# Recognizing a helical face of a Pseudomonas DUF3077 protein

A helical surface that mixes hydrocarbon with charged and amide groups poses a chemical problem: a partner must cover the nonpolar parts without stranding polar groups that would otherwise reach water. The DUF3077 domain-containing protein from Pseudomonas presented such a surface to a 92-residue minibinder.

Target sequence: MDFGSHELEGDAVFSIKADVGLMEGIGLATGLTEGIHQLVHRLQLAANMGETIRTNELRALAFLVDAANTLNRRAQVALEKWEVQP

Starting binder: MSLSERFKEIEERIEKIEKIADLIDKVEEKAKKSGKVDDEILKKIKKYALEMIKAILEAIEKLDAESVKKAAEIVDEKAEIVKELAEIVLSS

This is the structural model for those sequences.
Amino acid sequence: MDFGSHELEGDAVFSIKADVGLMEGIGLATGLTEGIHQLVHRLQLAANMGETIRTNELRALAFLVDAANTLNRRAQVALEKWEVQP
Amino acid sequence: MSLSERFKEIEERIEKIEKIADLIDKVEEKAKKSGKVDDEILKKIKKYALEMIKAILEAIEKLDAESVKKAAEIVDEKAEIVKELAEIVLSS
């Protein structure tokens, strides 16, 4: 399952390897989401103190959010296929 | 709202956030050329973009229909405000 910019932009350079286990992928999404929260919080505090948010920081956060969502979606697809099989 | 629909709503808003980052680059480039752009407009645009990221992150974590709808509303509202502010800069 691919992520990391859209194919229309020519930048879809990342995918989740097929051998990543279901529980491993869920754990990665959880850890990544926690890290993103910490980064967002730090940037909010810095901005409230008058520091400039860099656009590439926003791009990096959007990429990380995309990755976390992709891991979650992959997990859901796997669970749905399991439910269909007796 | 199905779980598949929730993922689609989230993905669409991630794409919108990425397009907002591209718009911010254009605004910063225009501001650099003109030398007269209000720094507070740039700061506000970037703060709104961060709020959009935070909202979609909460939808990803909770993944319930209410959280996804709330995040979509926040992202769409803030994106429109950013576009309006960006147009002021780009048309100056």

Every structure and binding effect described here was a prediction made by computation, with nothing measured. The binder met the target through its first two helices. Each step mutated the current lead, meaning the best binder so far, and was judged against it.

## 1. Position 60

Changing isoleucine 60 to phenylalanine was predicted to weaken binding. The ring lay against the target's Val65 and Asn69, as isoleucine had, while the binder's Lys47 lost its hydrogen bond to target Asn48 and its Glu61 left target Thr33. The extra bulk may have unsettled the second helix.

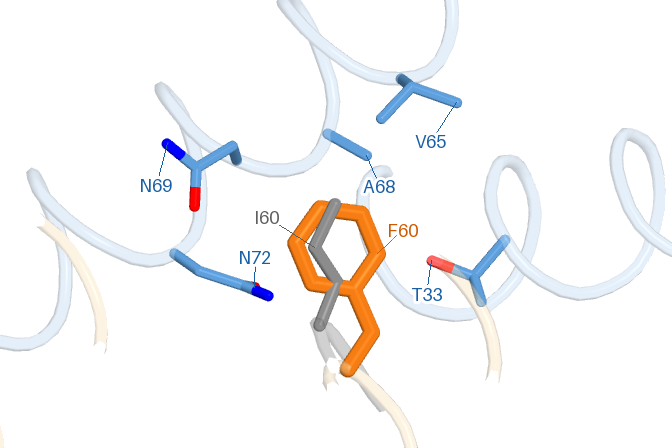
Isoleucine 60 to phenylalanine near target Val65 and Asn69, with the old side chain gray, the new one orange and target residues blue. Throughout, dashed lines are the polar contacts of just the one model drawn; some don't hold up in repeat predictions, and the text doesn't count them.

## 2. Position 11

With glutamate 11 changed to isoleucine, the binder was predicted to bind more weakly. Glutamate had formed a salt bridge with the target's Arg73. Isoleucine still touched that arginine, but hydrocarbon contact apparently could not replace charge pairing.

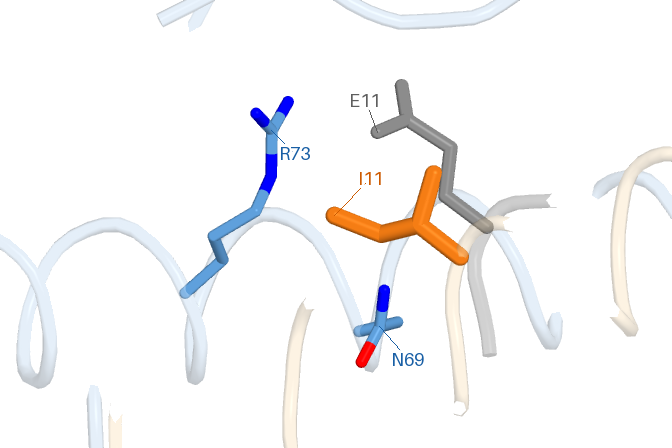
Glutamate 11 to isoleucine, with target Asn69 and Arg73.

## 3. Position 7

Mutating phenylalanine 7 to leucine was predicted to weaken binding. The ring had rested on the target's Asn72, Arg73 and Gln76, whereas leucine found no lasting partner. The binder's Ile10, Ala21 and Ile24 also lost contact, suggesting that leucine's shape seated the first helix poorly.

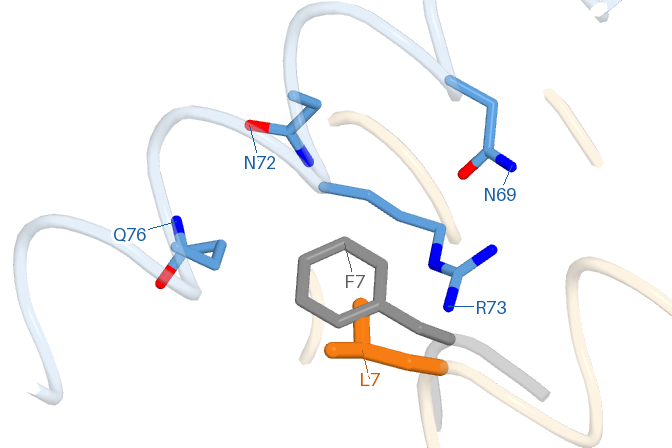
Phenylalanine 7 to leucine, with target Asn72, Arg73 and Gln76.

## 4. Position 21

Changing alanine 21 to arginine was predicted to weaken binding greatly. Alanine had sat against the target's Arg59, and the mutant could not be placed reliably. A long, positive side chain beside another arginine plausibly brought both crowding and repulsion.

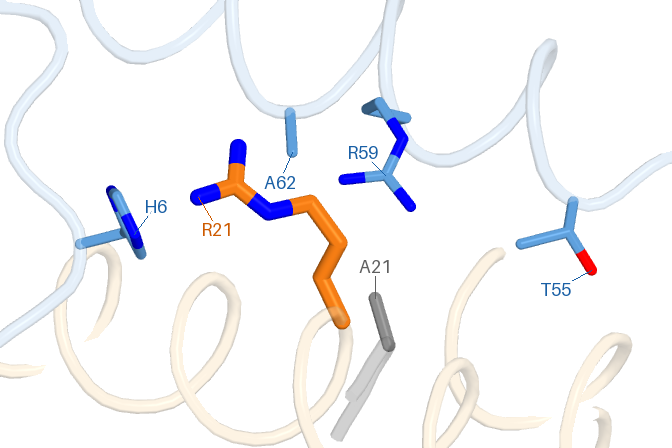
Alanine 21 to arginine, with target Thr55, Arg59 and Ala62.

## 5. Position 21

The mutant carrying alanine 21 to tyrosine was predicted to bind far more weakly, again with no dependable placement. Tyrosine is uncharged, so its broad, rigid ring may simply have exceeded the room beside the target's Arg59. The starting design remained the current lead.

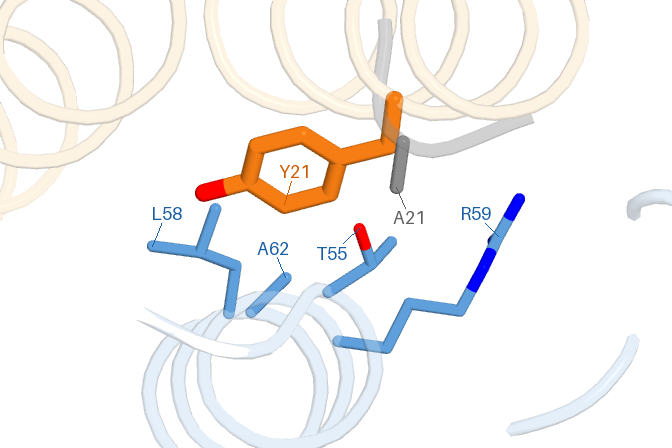
Alanine 21 to tyrosine, with target Leu58, Arg59 and Ala62.

## 6. Positions 7, 46 and 50

Together, phenylalanine 7 to glutamate, lysine 46 to glycine and leucine 50 to histidine were predicted to weaken binding severely. Besides removing the ring at position 7, they replaced a lysine that hydrogen-bonded to the backbone of target Ile53 and a leucine nestled among target Val40, Leu43, Gln44, Ile53 and Leu58. No trustworthy complex emerged, and the mutations' separate shares were unclear.

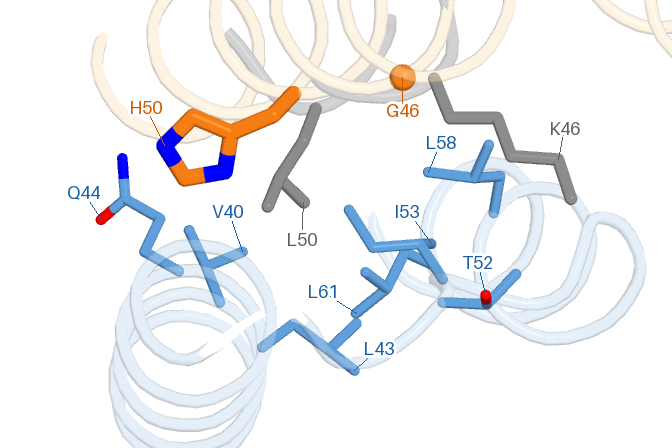
Leucine 50 to histidine and lysine 46 to glycine, overlaid on the earlier pose, with target Val40, Leu43, Ile53 and Leu58.

## 7. Position 50

On its own, leucine 50 to histidine was predicted to weaken binding greatly, leaving the binder's position uncertain. This mutation was thus enough for a loss like that of step 6. A flat, polar imidazole probably suited the target's largely aliphatic patch around Val40, Leu43 and Leu58 poorly.

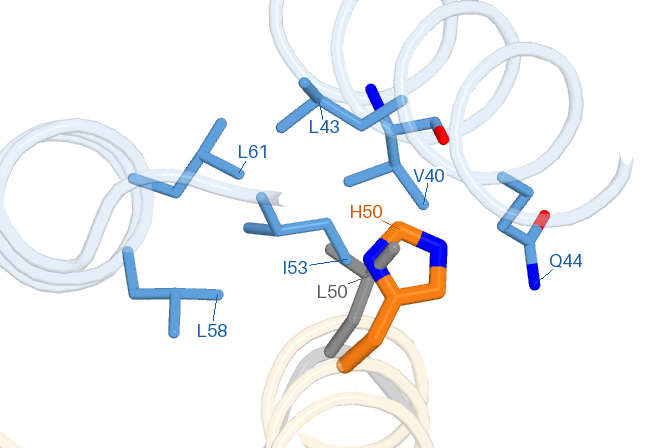
Leucine 50 to histidine, overlaid on the earlier pose, with target Val40, Leu43, Ile53 and Leu58.

## 8. Position 22

Changing aspartate 22 to serine was predicted to strengthen binding, and this mutant became the current lead. A salt bridge with the target's Arg59 gave way to a hydrogen bond, and the binder's Ala21 drew back from that arginine. These contacts did not explain the gain, although shedding a negative charge near the target's Glu7 and Glu9 may have helped.

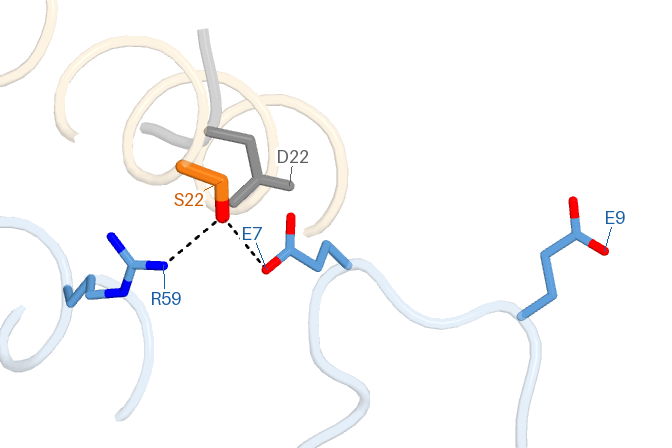
Aspartate 22 to serine, with target Glu7, Glu9 and Arg59.

## 9. Position 28

Shortened from glutamate 28 to aspartate, the binder was predicted to bind much more weakly and had no well-defined placement. Glutamate had hydrogen-bonded to the target's Thr55. Aspartate kept the charge but may have lacked the reach, and it is also less favorable in helices.

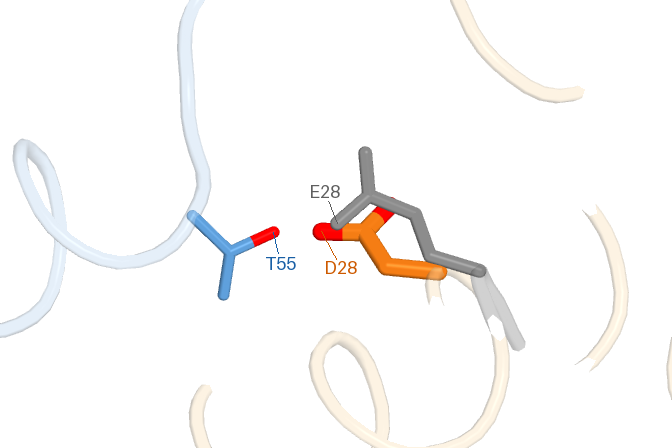
Glutamate 28 to aspartate, overlaid on the earlier pose, with target Thr55.

## 10. Position 10

The mutation of isoleucine 10 to arginine was predicted to weaken binding. Packing against the target's Asn69 became a hydrogen bond, while the backbone of the binder's Ile60 lost its hydrogen bond to target Asn72. The new polar link apparently did not repay what it displaced.

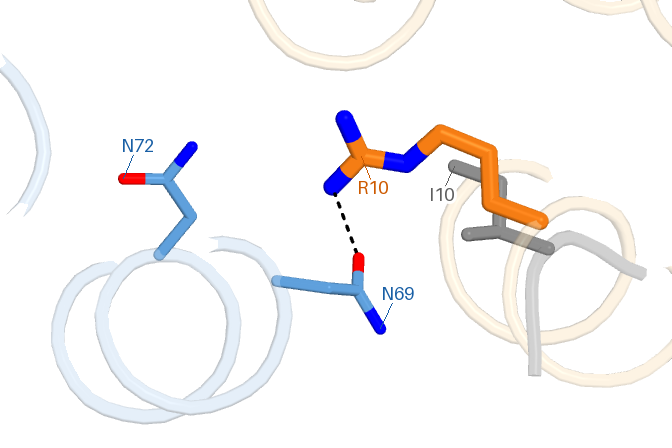
Isoleucine 10 to arginine, with target Asn69 and Asn72.

## 11. Positions 25, 46 and 50

A variant combining aspartate 25 to arginine, lysine 46 to glutamate and leucine 50 to phenylalanine was predicted to bind far more weakly. It could not be positioned with confidence. Position 25 turned positive near the target's Arg59, position 46 could no longer donate a side-chain hydrogen bond to the backbone of target Ile53, and position 50 grew bulkier. Any of these could have contributed.

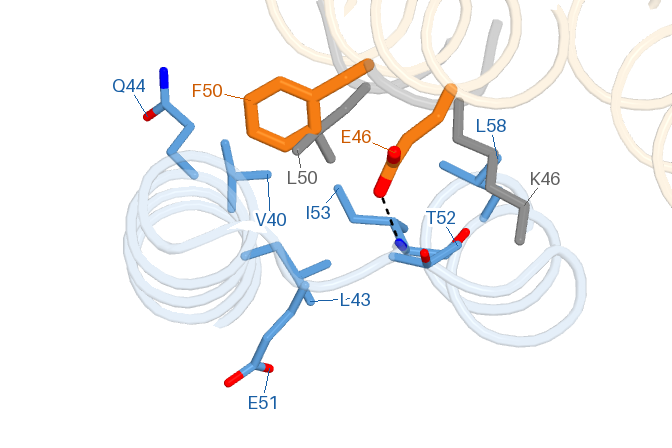
Leucine 50 to phenylalanine and lysine 46 to glutamate, with target Val40, Leu43, Ile53 and Leu58.

## 12. Positions 4, 7 and 26

With serine 4 to lysine, phenylalanine 7 to isoleucine and lysine 26 to glutamate, the binder was predicted to bind more tightly, and all three were carried forward. Lys4 reached the target's Gln76, which serine had not held. Ile7 kept the ring's contacts with target Asn72, Arg73 and Gln76 and added a backbone-mediated hydrogen bond with target Asn69. Position 26 stayed clear of the target, while the binder's Ile56 gained contact with target Val65. No mutation could be credited alone, but position 7 evidently did not require a ring.

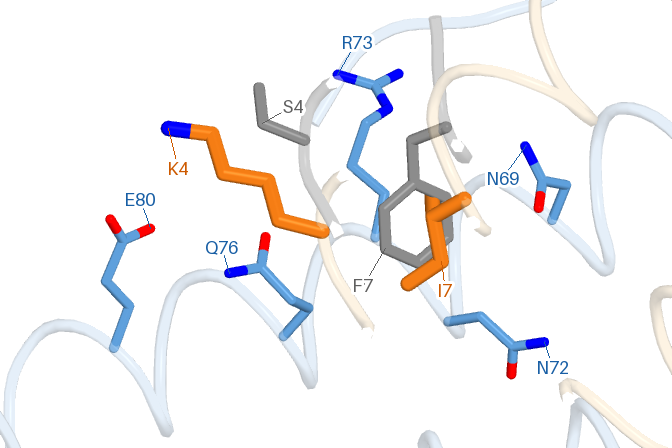
Phenylalanine 7 to isoleucine and serine 4 to lysine, with target Asn69, Asn72, Arg73 and Gln76.

## 13. Position 57

Trimming leucine 57 to alanine was predicted to weaken binding sharply. Leucine had covered the target's Thr33, Ile36 and His37. Without it the binder shifted, bringing Ala57 against target Arg73 and pulling the binder's Ile7 off target Asn72. The leucine probably helped hold the helices in register.

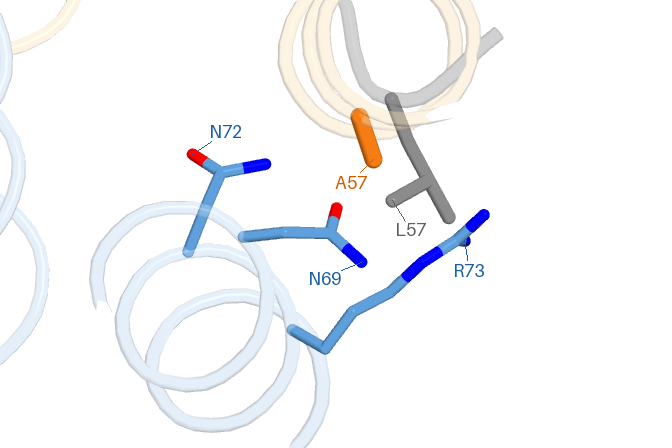
Leucine 57 to alanine, with the old binder overlaid on the new pose, near target Asn69, Asn72 and Arg73.

## 14. Position 21

Changing alanine 21 to leucine was predicted to strengthen binding, giving a new current lead. Alanine had only grazed the target's Thr55 and Arg59, whereas leucine settled against target Leu58 and Arg59. The binder's Ile24 and Ala49 lost contact with target Thr55 and Leu58, respectively. Leucine seemingly filled the space without arginine's charge or tyrosine's bulk.

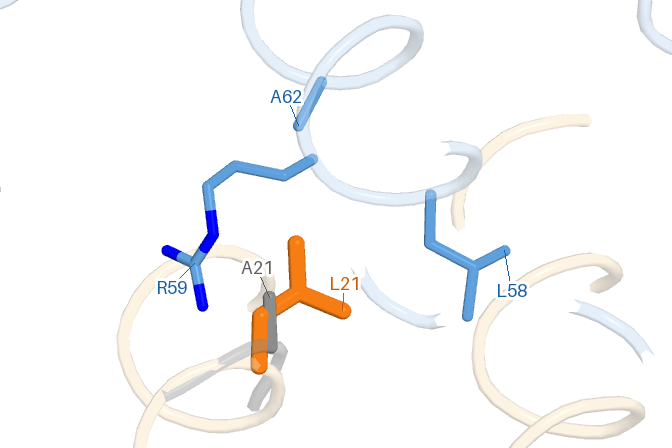
Alanine 21 to leucine, with target Leu58, Arg59 and Ala62.

## 15. Positions 49, 50 and 60

Alanine 49 to methionine, leucine 50 to glutamine and isoleucine 60 to leucine were jointly predicted to weaken binding greatly. Met49 reached the target's Leu58, but Gln50 retained only target Gln44 among leucine's partners. Leu60 missed target Ala68, and the binder's Lys54 lost its hydrogen bond to target Gln44. Uncovering the nonpolar patch was a plausible cause, though not an isolated one.

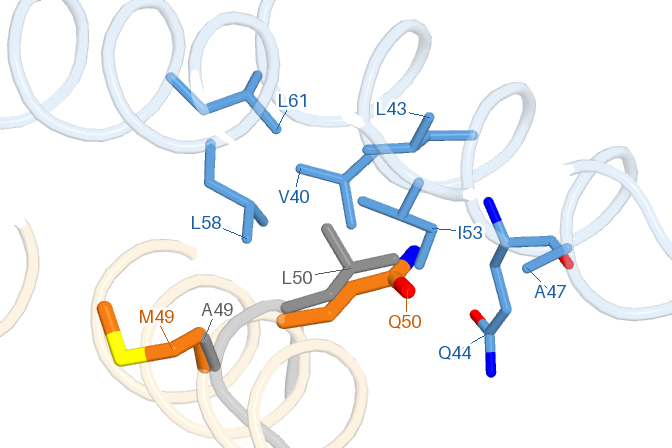
Leucine 50 to glutamine and alanine 49 to methionine, with target Val40, Gln44, Ile53 and Leu58.

## 16. Positions 4, 50 and 54

The binder bearing lysine 4 to alanine, leucine 50 to alanine and lysine 54 to glutamine was predicted to bind more weakly. Ala4 only brushed the target's Gln76, and Ala50 scarcely reached the nonpolar patch. Gln54 still touched target Val40 but lost the hydrogen bond to target Gln44, while the binder's Ile56 and Leu57 left target Val65. The loss was milder than with other variants at position 50, hinting that a gap cost less than a misfit, although the accompanying mutations clouded the comparison.

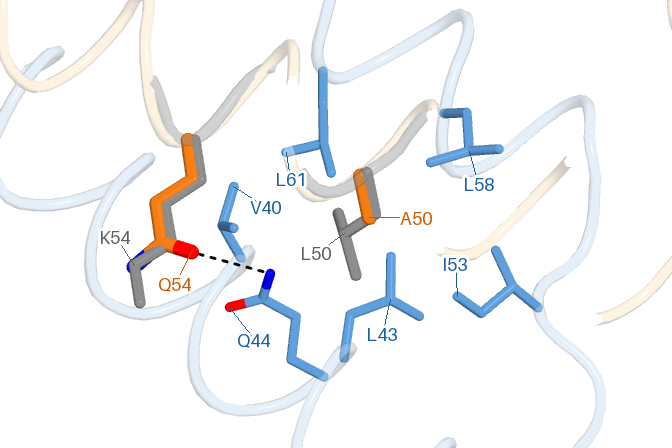
Leucine 50 to alanine and lysine 54 to glutamine, with target Val40, Gln44, Ile53 and Leu58.

## 17. Positions 28, 49 and 50

Combining glutamate 28 to lysine, alanine 49 to threonine and leucine 50 to methionine was predicted to weaken binding severely. No reliable arrangement was found, so the cause remained open. The variant gave up both the carboxylate bonded to the target's Thr55 and the branched side chain in the nonpolar patch, and placed a poorer helix former near target Leu58.

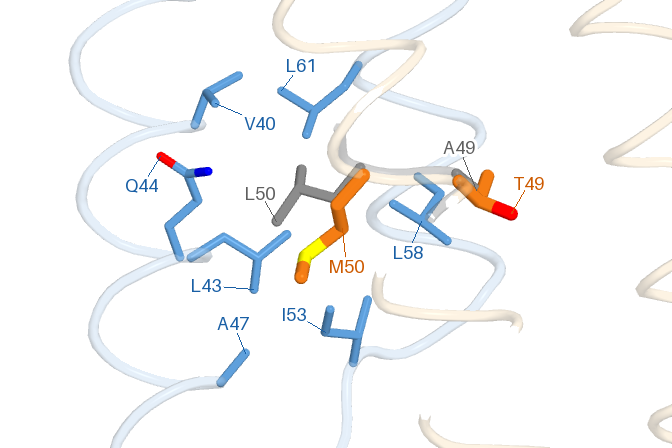
Leucine 50 to methionine and alanine 49 to threonine, overlaid on the earlier pose, with target Val40, Leu43, Ile53 and Leu58.

## 18. Positions 7, 46 and 47

With isoleucine 7 to phenylalanine, lysine 46 to leucine and lysine 47 to glutamate, the binder was predicted to bind far more weakly. It moved, so that Phe7 met the target's Val40 and Gln44, Leu46 met target Ile26 and Leu79, and Glu47 left target Ala47. Since earlier leads had accommodated Phe7, losing the lysines, including the bond to the backbone of target Ile53, was the likelier cause.

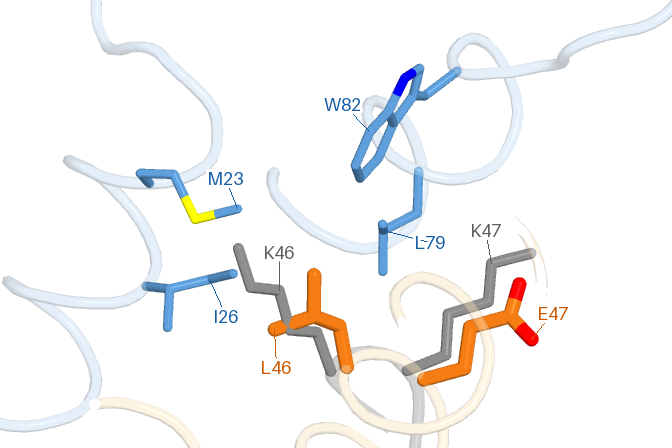
Lysine 46 to leucine and lysine 47 to glutamate, with the old binder overlaid on the new pose, near target Ile26 and Leu79.

## The resulting design

The best design came from step 14 and carried Lys4, Ile7, Leu21, Ser22 and Glu26. It was predicted to bind far more tightly than the starting binder, through a confidently modelled interface in which Ser22 now hydrogen-bonded to the target's Glu7.

Final binder: MSLKERIKEIEERIEKIEKILSLIDEVEEKAKKSGKVDDEILKKIKKYALEMIKAILEAIEKLDAESVKKAAEIVDEKAEIVKELAEIVLSS

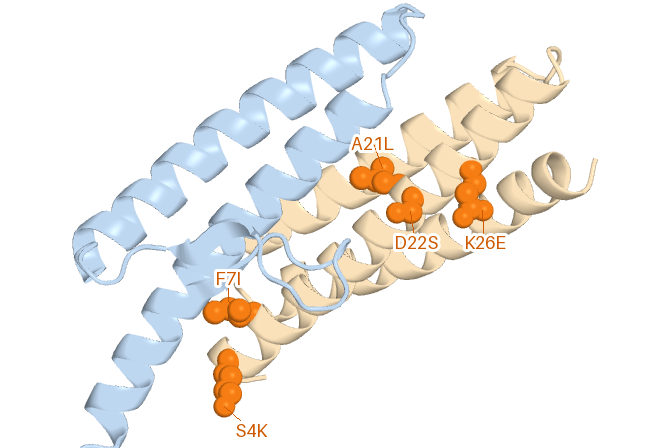
The final complex, with the target pale blue, the binder pale orange and side chains that differ from the start as orange spheres.

## What the target asked of a binder

The predictions favored an aliphatic core: binder Leu50 in the patch around target Val40, Leu43 and Leu58, Leu57 over target Ile36 and His37, and Leu21 against target Leu58 and Arg59. Isoleucines at binder positions 7, 10 and 60 suited the helix running from target Val65 to Gln76.

Around that core, they favored binder Glu11 paired with target Arg73, Glu28 reaching target Thr55, and a small, neutral serine at position 22. Binder Lys4, Lys46 and Lys54 also appeared useful, though they were tested only in combinations.

They disfavored arginine or tyrosine at binder position 21, histidine at 50, a ring at 60, leucine at 7, arginine at 10, and shortening at 28 or 57. No variant that replaced Leu50 was predicted to bind as tightly as its parent.